# Editing a minibinder against the glucitol operon repressor

The surface this binder covers on the glucitol operon repressor of Enterobacterales is a β-strand flanked by helices and loops. The strand offers backbone hydrogen bonds, while a neighbouring helix presents a hydrophobic patch of isoleucine, alanine and phenylalanine.

The target sequence: MKPRQRQAAILEYLQKQGKCSVEELAQYFDTTGTTIRKDLVILEHAGTVIRTYGGVVLNKEESDPPIDHKTLINTHKKELIAEAAVSFIHDGDSIILDAGSTVLQMVPLLSRFNNITVMTNSLHIVNALSELDNEQTILMPGGTFRKKSASFHGQLAENAFEHFTFDKLFMGTDGIDLNAGVTTFNEVYTVQ

The starting binder, 64 residues long: PTIIEFIVELLEKYKELGIDLAIVIQKKNGVRVDAFTNASLSDWESDLKSEFPDKDIEVRQVPN

In silico complex, binder last:
Amino acid sequence: MKPRQRQAAILEYLQKQGKCSVEELAQYFDTTGTTIRKDLVILEHAGTVIRTYGGVVLNKEESDPPIDHKTLINTHKKELIAEAAVSFIHDGDSIILDAGSTVLQMVPLLSRFNNITVMTNSLHIVNALSELDNEQTILMPGGTFRKKSASFHGQLAENAFEHFTFDKLFMGTDGIDLNAGVTTFNEVYTVQ
Amino acid sequence: PTIIEFIVELLEKYKELGIDLAIVIQKKNGVRVDAFTNASLSDWESDLKSEFPDKDIEVRQVPN
């Protein structure tokens, strides 16, 4: 099966099955996990799937044509919240973006600014920022990577945030590990 | 307890209710918090003001 044909078939299979592991897809398509992971990288870059711990799901915003009414309403509300949050940002700002899907929705909107500095411990947010064409400084603290949240924590990360002077911190409720957020950001406000 | 600790506790409490974002804005003489939510605002503002009576707290609802 040609790679593009297999990639389209993966999307169809996920539509019916929901969440699948790489191993399940490799068995179903009679191929290797390595081949499936290459396909999923392409599909993730296209925005059609989301990699999860232990597997992959469809990106419902782009690949679920009969989107249920509740899902569409929640997506629209997250977009409204992200736009309202971005309205607080000005050229020249230094900001902290916490991990989370609502905060992640802010990132495409940041293309309207120049000369901003963004510090984040989120791998997903760094990836999204790297796709923007505008001029910005992107800082990532290092530290202990937590696979569940795809973010950096621990004393190295805490030290980096403590020494970062910022204007605004953005935090959302759908962050993957809010308790790690407490540890990471606890001292940031006391610097001032 | 710090303001960040209380904000995270509130975010965890309201995560089940679909409340989505908090913004912490640094100021020279304090901290301003702006919270955006798709749910009732009164619990957020009351809880934050009660715990941090000496901080400039403002909670704003996202327009529909």
């Amino acid at each position: 099966m040609k790679p593009r044909q297999r990639q389209a078939a993966i999307l169809e299979y996920l539509q019916k099955q929901g969440k699948c592991s790489v191993e399940e897809l490799a068995q179903y398509f009679d191929t290797t996990g390595t081949t499936i992971r290459k396909d999923l990288v392409i599909l993730e870059h296209a925005g059609t799937v989301i990699r999860t711990y232990g597997g992959v799901v469809l990106n419902k915003e782009e690949s679920d044509p009969p989107i249920d009414h509740k899902t569409l309403i929640n997506t629209h509300k997250k977009e409204l919240i992200a736009e309202a949050a971005v309205s607080f940002i000005h050229d020249g700002d230094s900001i902290i973006l916490d991990a989370g899907s609502t905060v992640l929705q802010m990132v495409p909107l940041l293309s309207r600014f120049n000369n901003i500095t963004v510090m984040t411990n989120s791998l997903h947010i760094v990836n999204a920022l790297s796709e923007l064409d505008n001029e910005q400084t992107i800082l990532m603290p290092g530290g202990t990577f937590r696979k569940k949240s795809a973010s950096f924590h621990g004393q190295l990360a805490e030290n980096a945030f403590e020494h970062f002077t910022f204007d605004k911190l953005f935090m959302g409720t759908d962050g993957i590990d809010l308790n790690a957020g407490v540890t990471t950001f606890n001292e940031v406000y006391t610097v001032q | 307890p710090t303001i960040i600790e209380f904000i995270v506790e509130l975010l965890e409490k309201y995560k089940e209710l679909g409340i989505d974002l908090a913004i912490v804005i640094q100021k020279k003489n304090g901290v301003r918090v702006d919270a955006f939510t798709n749910a009732s605002l009164s619990d957020w503002e009351s809880d934050l003001k009660s715990e941090f009576p000496d901080k400039d707290i403002e909670v704003r609802q996202v327009p529909n």

The binder lays its first strand along the target's, supported mainly by its first helix and second strand. All structures and outcomes here are computed rather than measured, so read each binding effect as a prediction.

## Isoleucine 3 to tyrosine, arginine 60 to methionine

The binder's helix residue Ile3 rests on target Tyr189, while Arg60, in its third strand, grazes target Phe88. The mutant is predicted to leave binding about unchanged, so the starting design stays. Met60 settles against Phe88, but Tyr3 finds no steady partner and the binder shifts, so gains and losses may cancel.

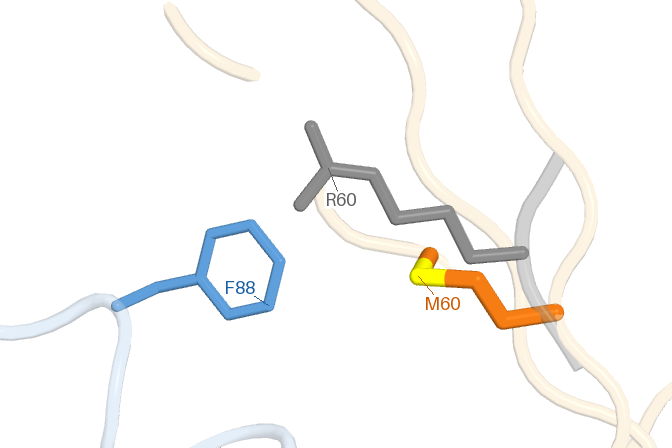
Arginine 60 to methionine near target Phe88, with the old side chain gray, the new one orange and the target blue. Dashes in these pictures mark polar contacts in a single prediction; the discussion ignores those that don't recur across predictions.

## Proline 1 to methionine, leucine 21 to valine

Binder Pro1 has no stable contact, and Leu21, in the first strand, lies against target Ile81 and Met171. Predicted binding improves over the starting design, and both edits are kept.

Met1 stays free, while Val21 forms backbone hydrogen bonds with target Thr173. The strands appear to pair in a new register, with binder Ile23 now bonding to target Met171. That may explain the gain, though neither edit is tested alone.

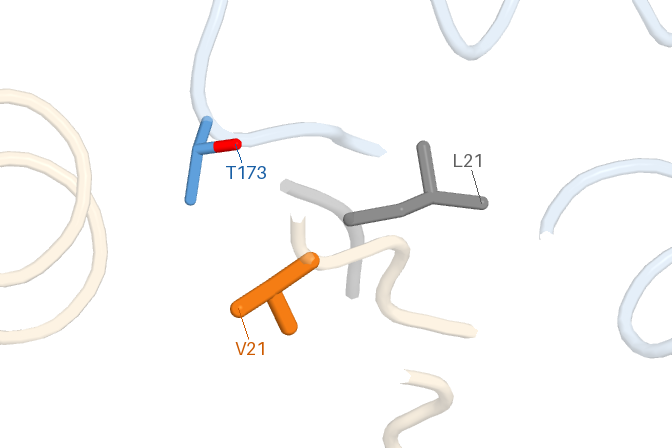
Leucine 21 to valine beside target Thr173, with the old binder laid onto the new pose.

## Isoleucine 23 to alanine, glutamine 26 to phenylalanine

In the binder's first strand, Ile23 touches and bonds to target Met171, and Gln26 meets target Phe88 and Lys168. The computed effect is strongly detrimental, and the edits are dropped. The mutant has no reliable placement on the target, so there are no new contacts to interpret. Losing hydrophobic bulk at position 23 is one plausible cause.

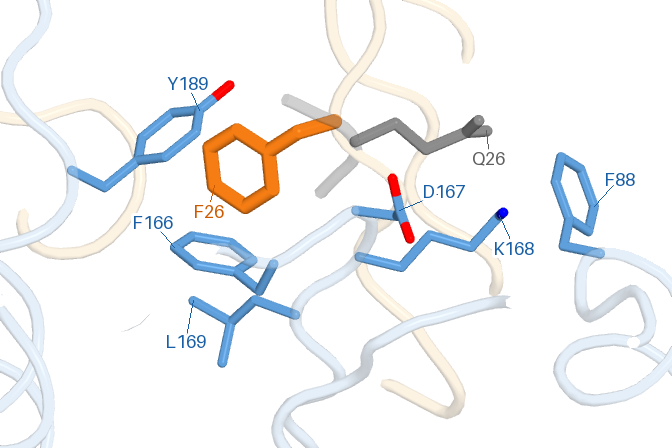
Glutamine 26 to phenylalanine, laid onto the earlier pose near target Phe88, Phe166 and Lys168.

## Threonine 2 to serine, valine 24 to isoleucine

Binder Thr2 touches and hydrogen-bonds to target Asn186, while Val24 sits among target Ala85, Lys168 and Phe170. The modelled complex is likely looser than with the best design so far, so neither edit stays. Ser2 keeps the hydrogen bond and Ile24 adds target Phe88. These contacts do not readily explain the loss.

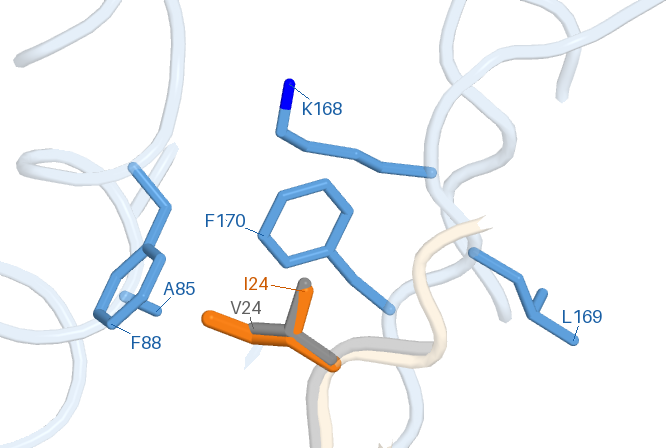
Valine 24 to isoleucine among target Ala85, Phe88, Lys168 and Phe170.

## Isoleucine 3 to leucine, valine 31 to threonine

Binder Ile3 now has no steady partner, and Val31, in the second strand, leans on target Tyr189. Predicted affinity is maintained, and the edits are not adopted. Leu3 is also free, and Thr31 still meets Tyr189, probably because threonine has much the same branched shape as valine.

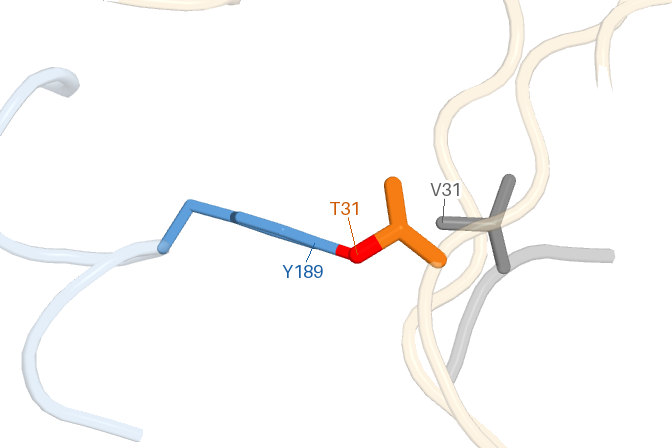
Valine 31 to threonine next to target Tyr189.

## Glutamate 12 to lysine, valine 21 to leucine, serine 40 to aspartate

The binder's helix residue Glu12 touches target Leu178, Val21 pairs with target Thr173, and its loop residue Ser40 has no lasting contact. This mutant is predicted to strengthen binding greatly, and all three edits carry forward.

The restored Leu21 nestles against target Ile81, Thr102 and Met171. The binder shifts, so that its Ala22 again pairs with Met171 and its Ile23 reaches target Ala85. Lys12 only brushes Leu178, and Asp40 stays free. Better hydrophobic burial may help, but the starting design also had Leu21, so the charge changes may matter too.

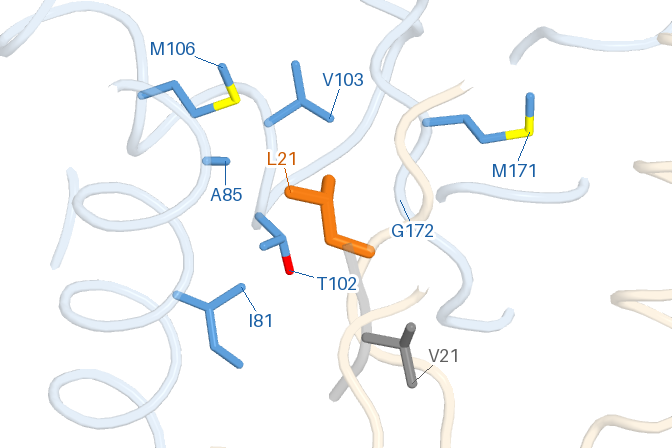
Valine 21 to leucine among target Ile81, Thr102 and Met171.

## Isoleucine 4 to glycine, valine 24 to glutamate, arginine 32 to valine

Binder Ile4 contacts target Phe166, Leu169 and Phe185. Val24 rests on Leu169 and pairs with its backbone, while Arg32 skims target Phe88. Predicted binding deteriorates sharply, and the mutant is discarded.

In a shifted pose, Gly4 hardly reaches target Tyr189, Val32 is free, and Glu24 lies by target Lys168 and Phe170 without the backbone bond. Stripping a hydrophobic side chain from the helix and putting a charge in the paired strand could both be costly.

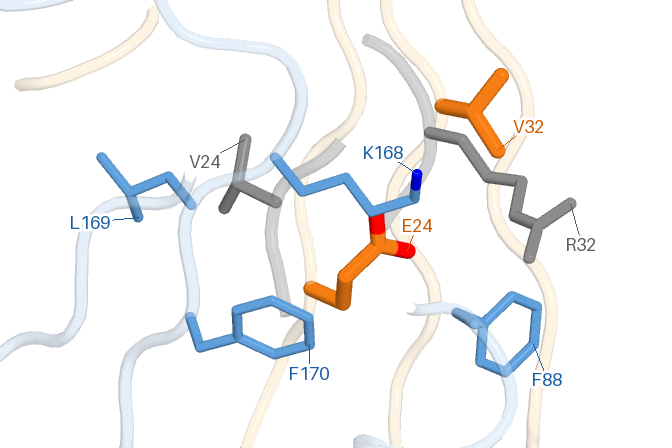
Valine 24 to glutamate and arginine 32 to valine near target Phe88, Lys168, Leu169 and Phe170, with the old binder laid onto the new pose.

## Valine 24 to asparagine, aspartate 34 to leucine

Binder Val24 pairs with target Leu169, and Asp34, in the second strand, touches target Phe88. The modelled effect is severely detrimental, so both edits are left behind.

Leu34 keeps the Phe88 contact. Asn24 hydrogen-bonds to Leu169's backbone, but the backbone-to-backbone pairing is gone, and binder Leu21 leaves target Ile81 and Met171. A polar side chain at position 24 may pull the strand out of alignment.

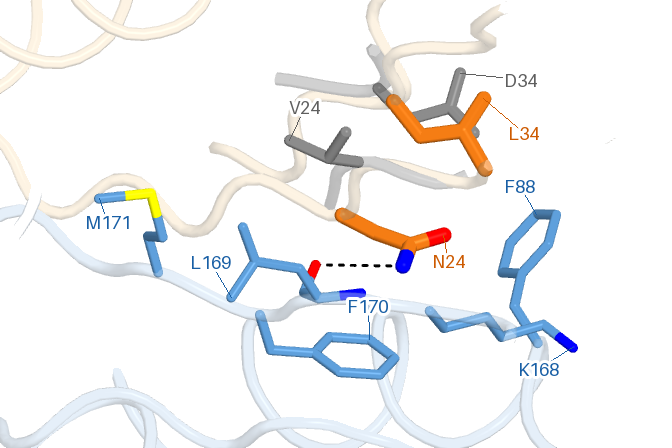
Valine 24 to asparagine and aspartate 34 to leucine near target Phe88, Leu169 and Phe170.

## Threonine 2 to serine, lysine 28 to glutamate

Both positions lie in binder loops: Thr2 touches target Asn186 and Glu187, and Lys28 has no regular partner. The computed complex is likely tighter, making this the best design so far. Neither new residue holds a steady contact, so the interface offers no clear explanation.

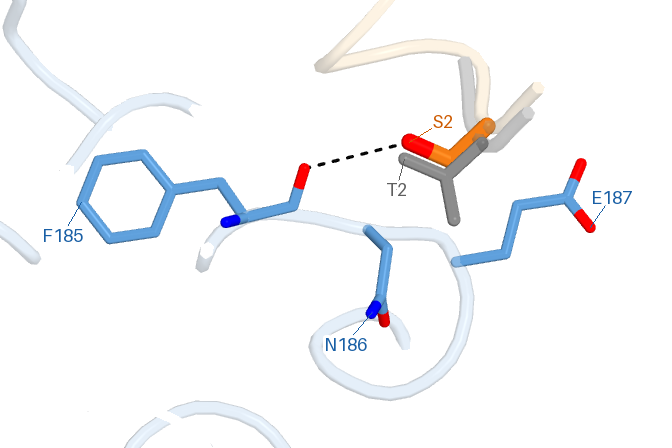
Threonine 2 to serine near target Phe185, Asn186 and Glu187.

## Isoleucine 25 to valine, phenylalanine 52 to isoleucine, lysine 55 to alanine

Binder Ile25 lies against target Lys168, while the binder's loop residues Phe52 and Lys55 make no stable contact. Predicted affinity falls steeply, and the edits are rejected. Val25 still meets Lys168 and the other two stay free, but binder Ile4 loses target Leu169. Replacing Phe52 might disturb the binder's own fold, which these contacts cannot establish.

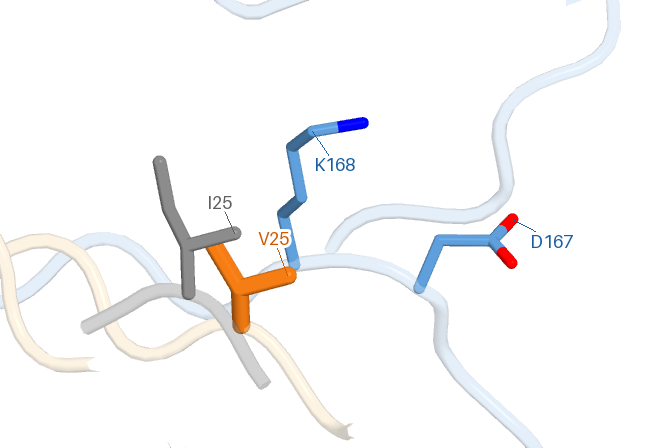
Isoleucine 25 to valine near target Asp167 and Lys168, with the old binder laid onto the new pose.

## Isoleucine 25 to histidine, glutamine 26 to valine

Binder Ile25 touches target Lys168, and Gln26 meets target Phe166 and pairs with the backbone of target Asp167. The edits are predicted to leave binding much the same and are not kept. Those contacts all survive, and His25 adds target Phe88. This end of the strand may be tolerant because its hydrogen bond comes from the backbone.

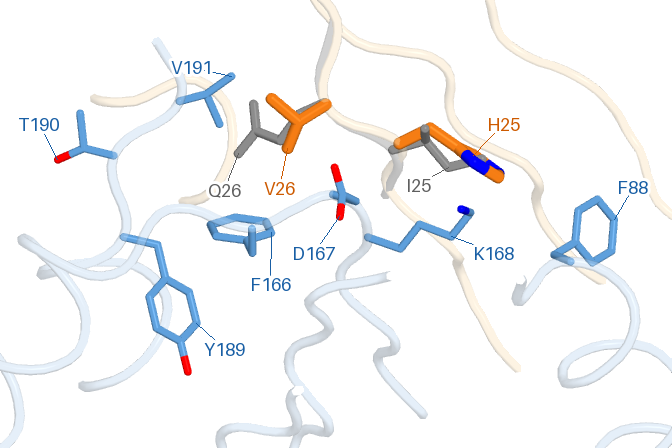
Isoleucine 25 to histidine and glutamine 26 to valine near target Phe88, Phe166, Asp167 and Lys168.

## Isoleucine 3 to valine, isoleucine 23 to lysine, phenylalanine 36 to leucine

Binder Ile3 is free, Ile23 fits against target Ala85, Phe88 and Phe170, and Phe36 covers target Ile81, Ala84, Ala85 and Phe88. Modelled binding deteriorates greatly versus the best design so far, which stays.

The binder takes a different pose, with Lys23 forming a salt bridge to target Glu187, Leu36 scarcely reaching Ala84, and Val3 free. The salt bridge probably cannot repay the lost cover over the hydrophobic patch.

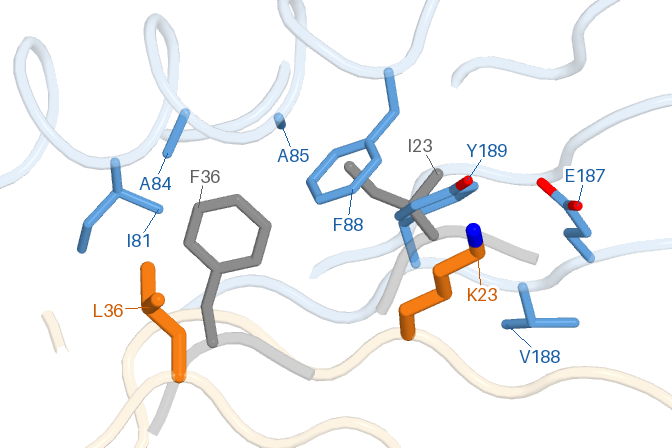
Isoleucine 23 to lysine and phenylalanine 36 to leucine near target Ala84, Phe88 and Glu187.

## Aspartate 20 to asparagine, isoleucine 23 to glutamine

Binder Asp20 forms a salt bridge with target Lys77 and touches target Ile81, while Ile23 occupies the hydrophobic patch. The predicted effect is strongly detrimental, and neither edit survives.

Asn20 keeps Ile81 but loses the salt bridge, Gln23 loses target Ala85, and binder Gln26 unpairs from target Asp167. A polar amide on a greasy surface is a likely culprit, though the two edits are not separated.

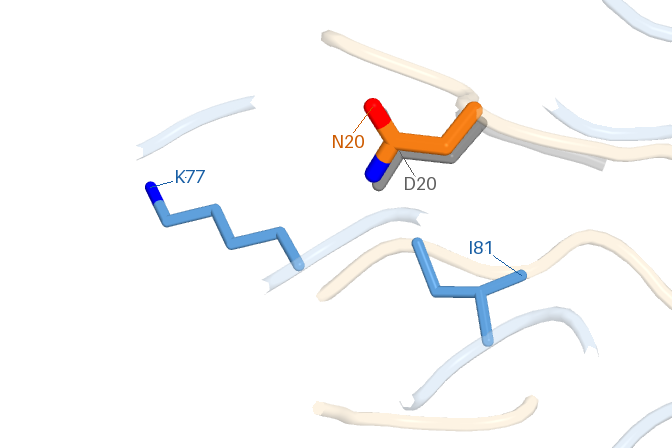
Aspartate 20 to asparagine beside target Lys77 and Ile81.

## Leucine 21 to valine, glutamine 26 to arginine, valine 62 to phenylalanine

Binder Leu21 contacts target Ile81 and Met171, Gln26 meets target Phe166 and Asp167, and third-strand Val62 grazes target Phe88. The complex is expected to be far looser, so the mutant is set aside.

Val21 trades Met171 for target Thr102, Arg26 adds a hydrogen bond to Phe166's backbone, and Phe62 has no steady partner. Val21 was part of an earlier gain, so its effect may depend on context, or the other edits may be responsible.

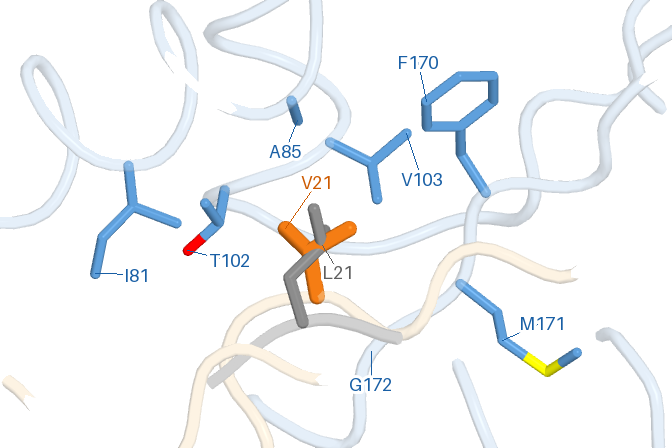
Leucine 21 to valine among target Ile81, Thr102 and Met171.

## Valine 24 to isoleucine, glutamine 26 to proline

Binder Val24 and Gln26 pair with the backbones of target Leu169 and Asp167, respectively. Computed affinity is maintained, and the edits are not taken up. Ile24 preserves its pairing, whereas Pro26, which lacks a backbone NH, loses its bond but still touches target Phe166. The pose shifts, and new contacts, such as binder Ile4 on target Phe161, may compensate.

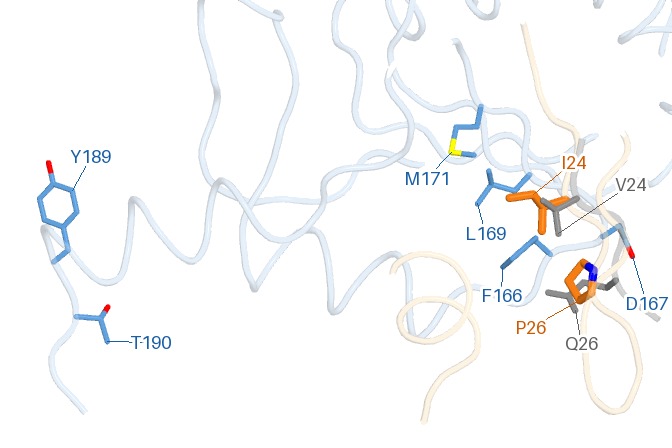
Valine 24 to isoleucine and glutamine 26 to proline near target Phe166, Asp167 and Leu169.

## Leucine 11 to proline, aspartate 20 to alanine

The binder's helix residue Leu11 rests on target Met171 and Ile176, and Asp20 bridges to target Lys77. The mutant is predicted to leave binding about unchanged and is not carried forward.

This is surprising, since proline usually disrupts helices, Pro11 makes no stable contact and Ala20 only skims the target. The binder shifts and its Ile3 gains target Phe166, Lys168 and Leu169, perhaps offsetting the losses.

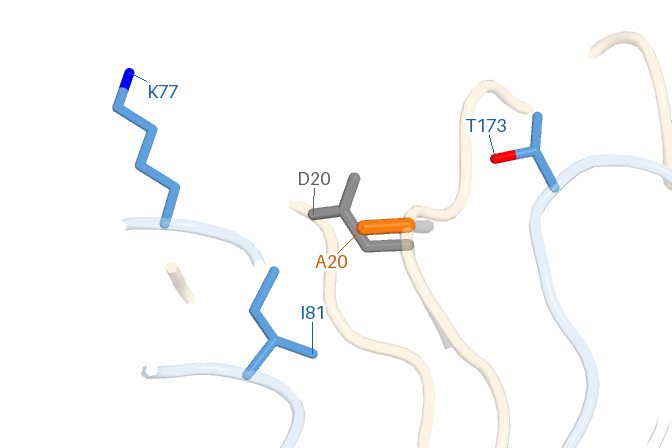
Aspartate 20 to alanine near target Lys77, Ile81 and Thr173.

## Isoleucine 4 to valine, valine 24 to methionine

Binder Ile4 and Val24 both lean on target Leu169. Predicted binding holds steady, so the best design so far remains. Val4 touches target Leu169 and Phe185, and Met24 keeps the backbone pairing while reaching target Phe166. Both positions seem to accept other hydrophobic side chains.

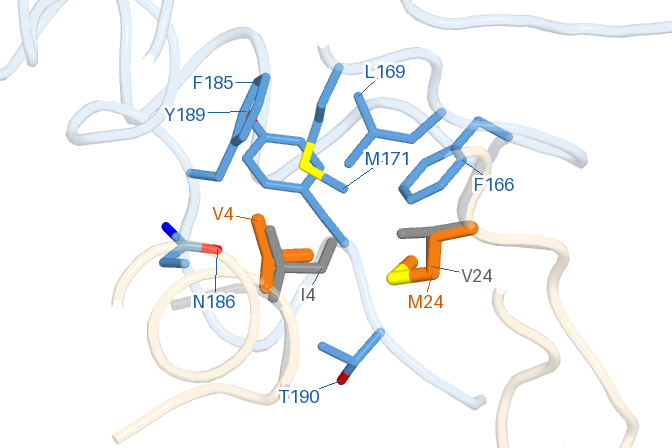
Isoleucine 4 to valine and valine 24 to methionine near target Phe166, Leu169 and Phe185.

## What this target wants from a binder

The best design overall carries proline 1 to methionine, threonine 2 to serine, glutamate 12 to lysine, lysine 28 to glutamate and serine 40 to aspartate, with position 21 back at leucine. It is predicted to bind far better than the start. Of the changed residues, only Lys12 has a steady contact, with target Ile176, so direct contacts explain little of the gain.

Its sequence: MSIIEFIVELLKKYKELGIDLAIVIQKENGVRVDAFTNADLSDWESDLKSEFPDKDIEVRQVPN

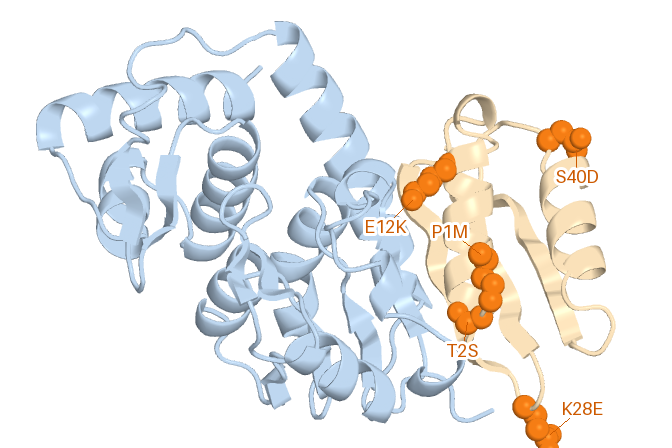
The final complex, with the target pale blue, the binder pale orange and side chains that differ from the start as orange spheres.

The predictions favor a binder strand that pairs with the target's, joining binder Ala22, Val24 and Gln26 to target Met171, Leu169 and Asp167. They also favor hydrophobic cover for the target helix from Ile81 to Phe88, supplied by the binder's aliphatic Leu21 and Ile23 and aromatic Phe36.

Binder positions 4 and 24 suit hydrophobic side chains, with some freedom of size in the final strand alignment. Position 26 accepts valine or proline, and the Asp20 salt bridge and Leu11 contacts appear dispensable in at least one shifted pose.

The predictions argue against small, polar or charged residues at binder position 23, polar or charged ones at 24, glycine at 4 and a smaller side chain at 36. Each was tried only alongside other edits, so the evidence is strongest at 23 and 24, where the losses recur.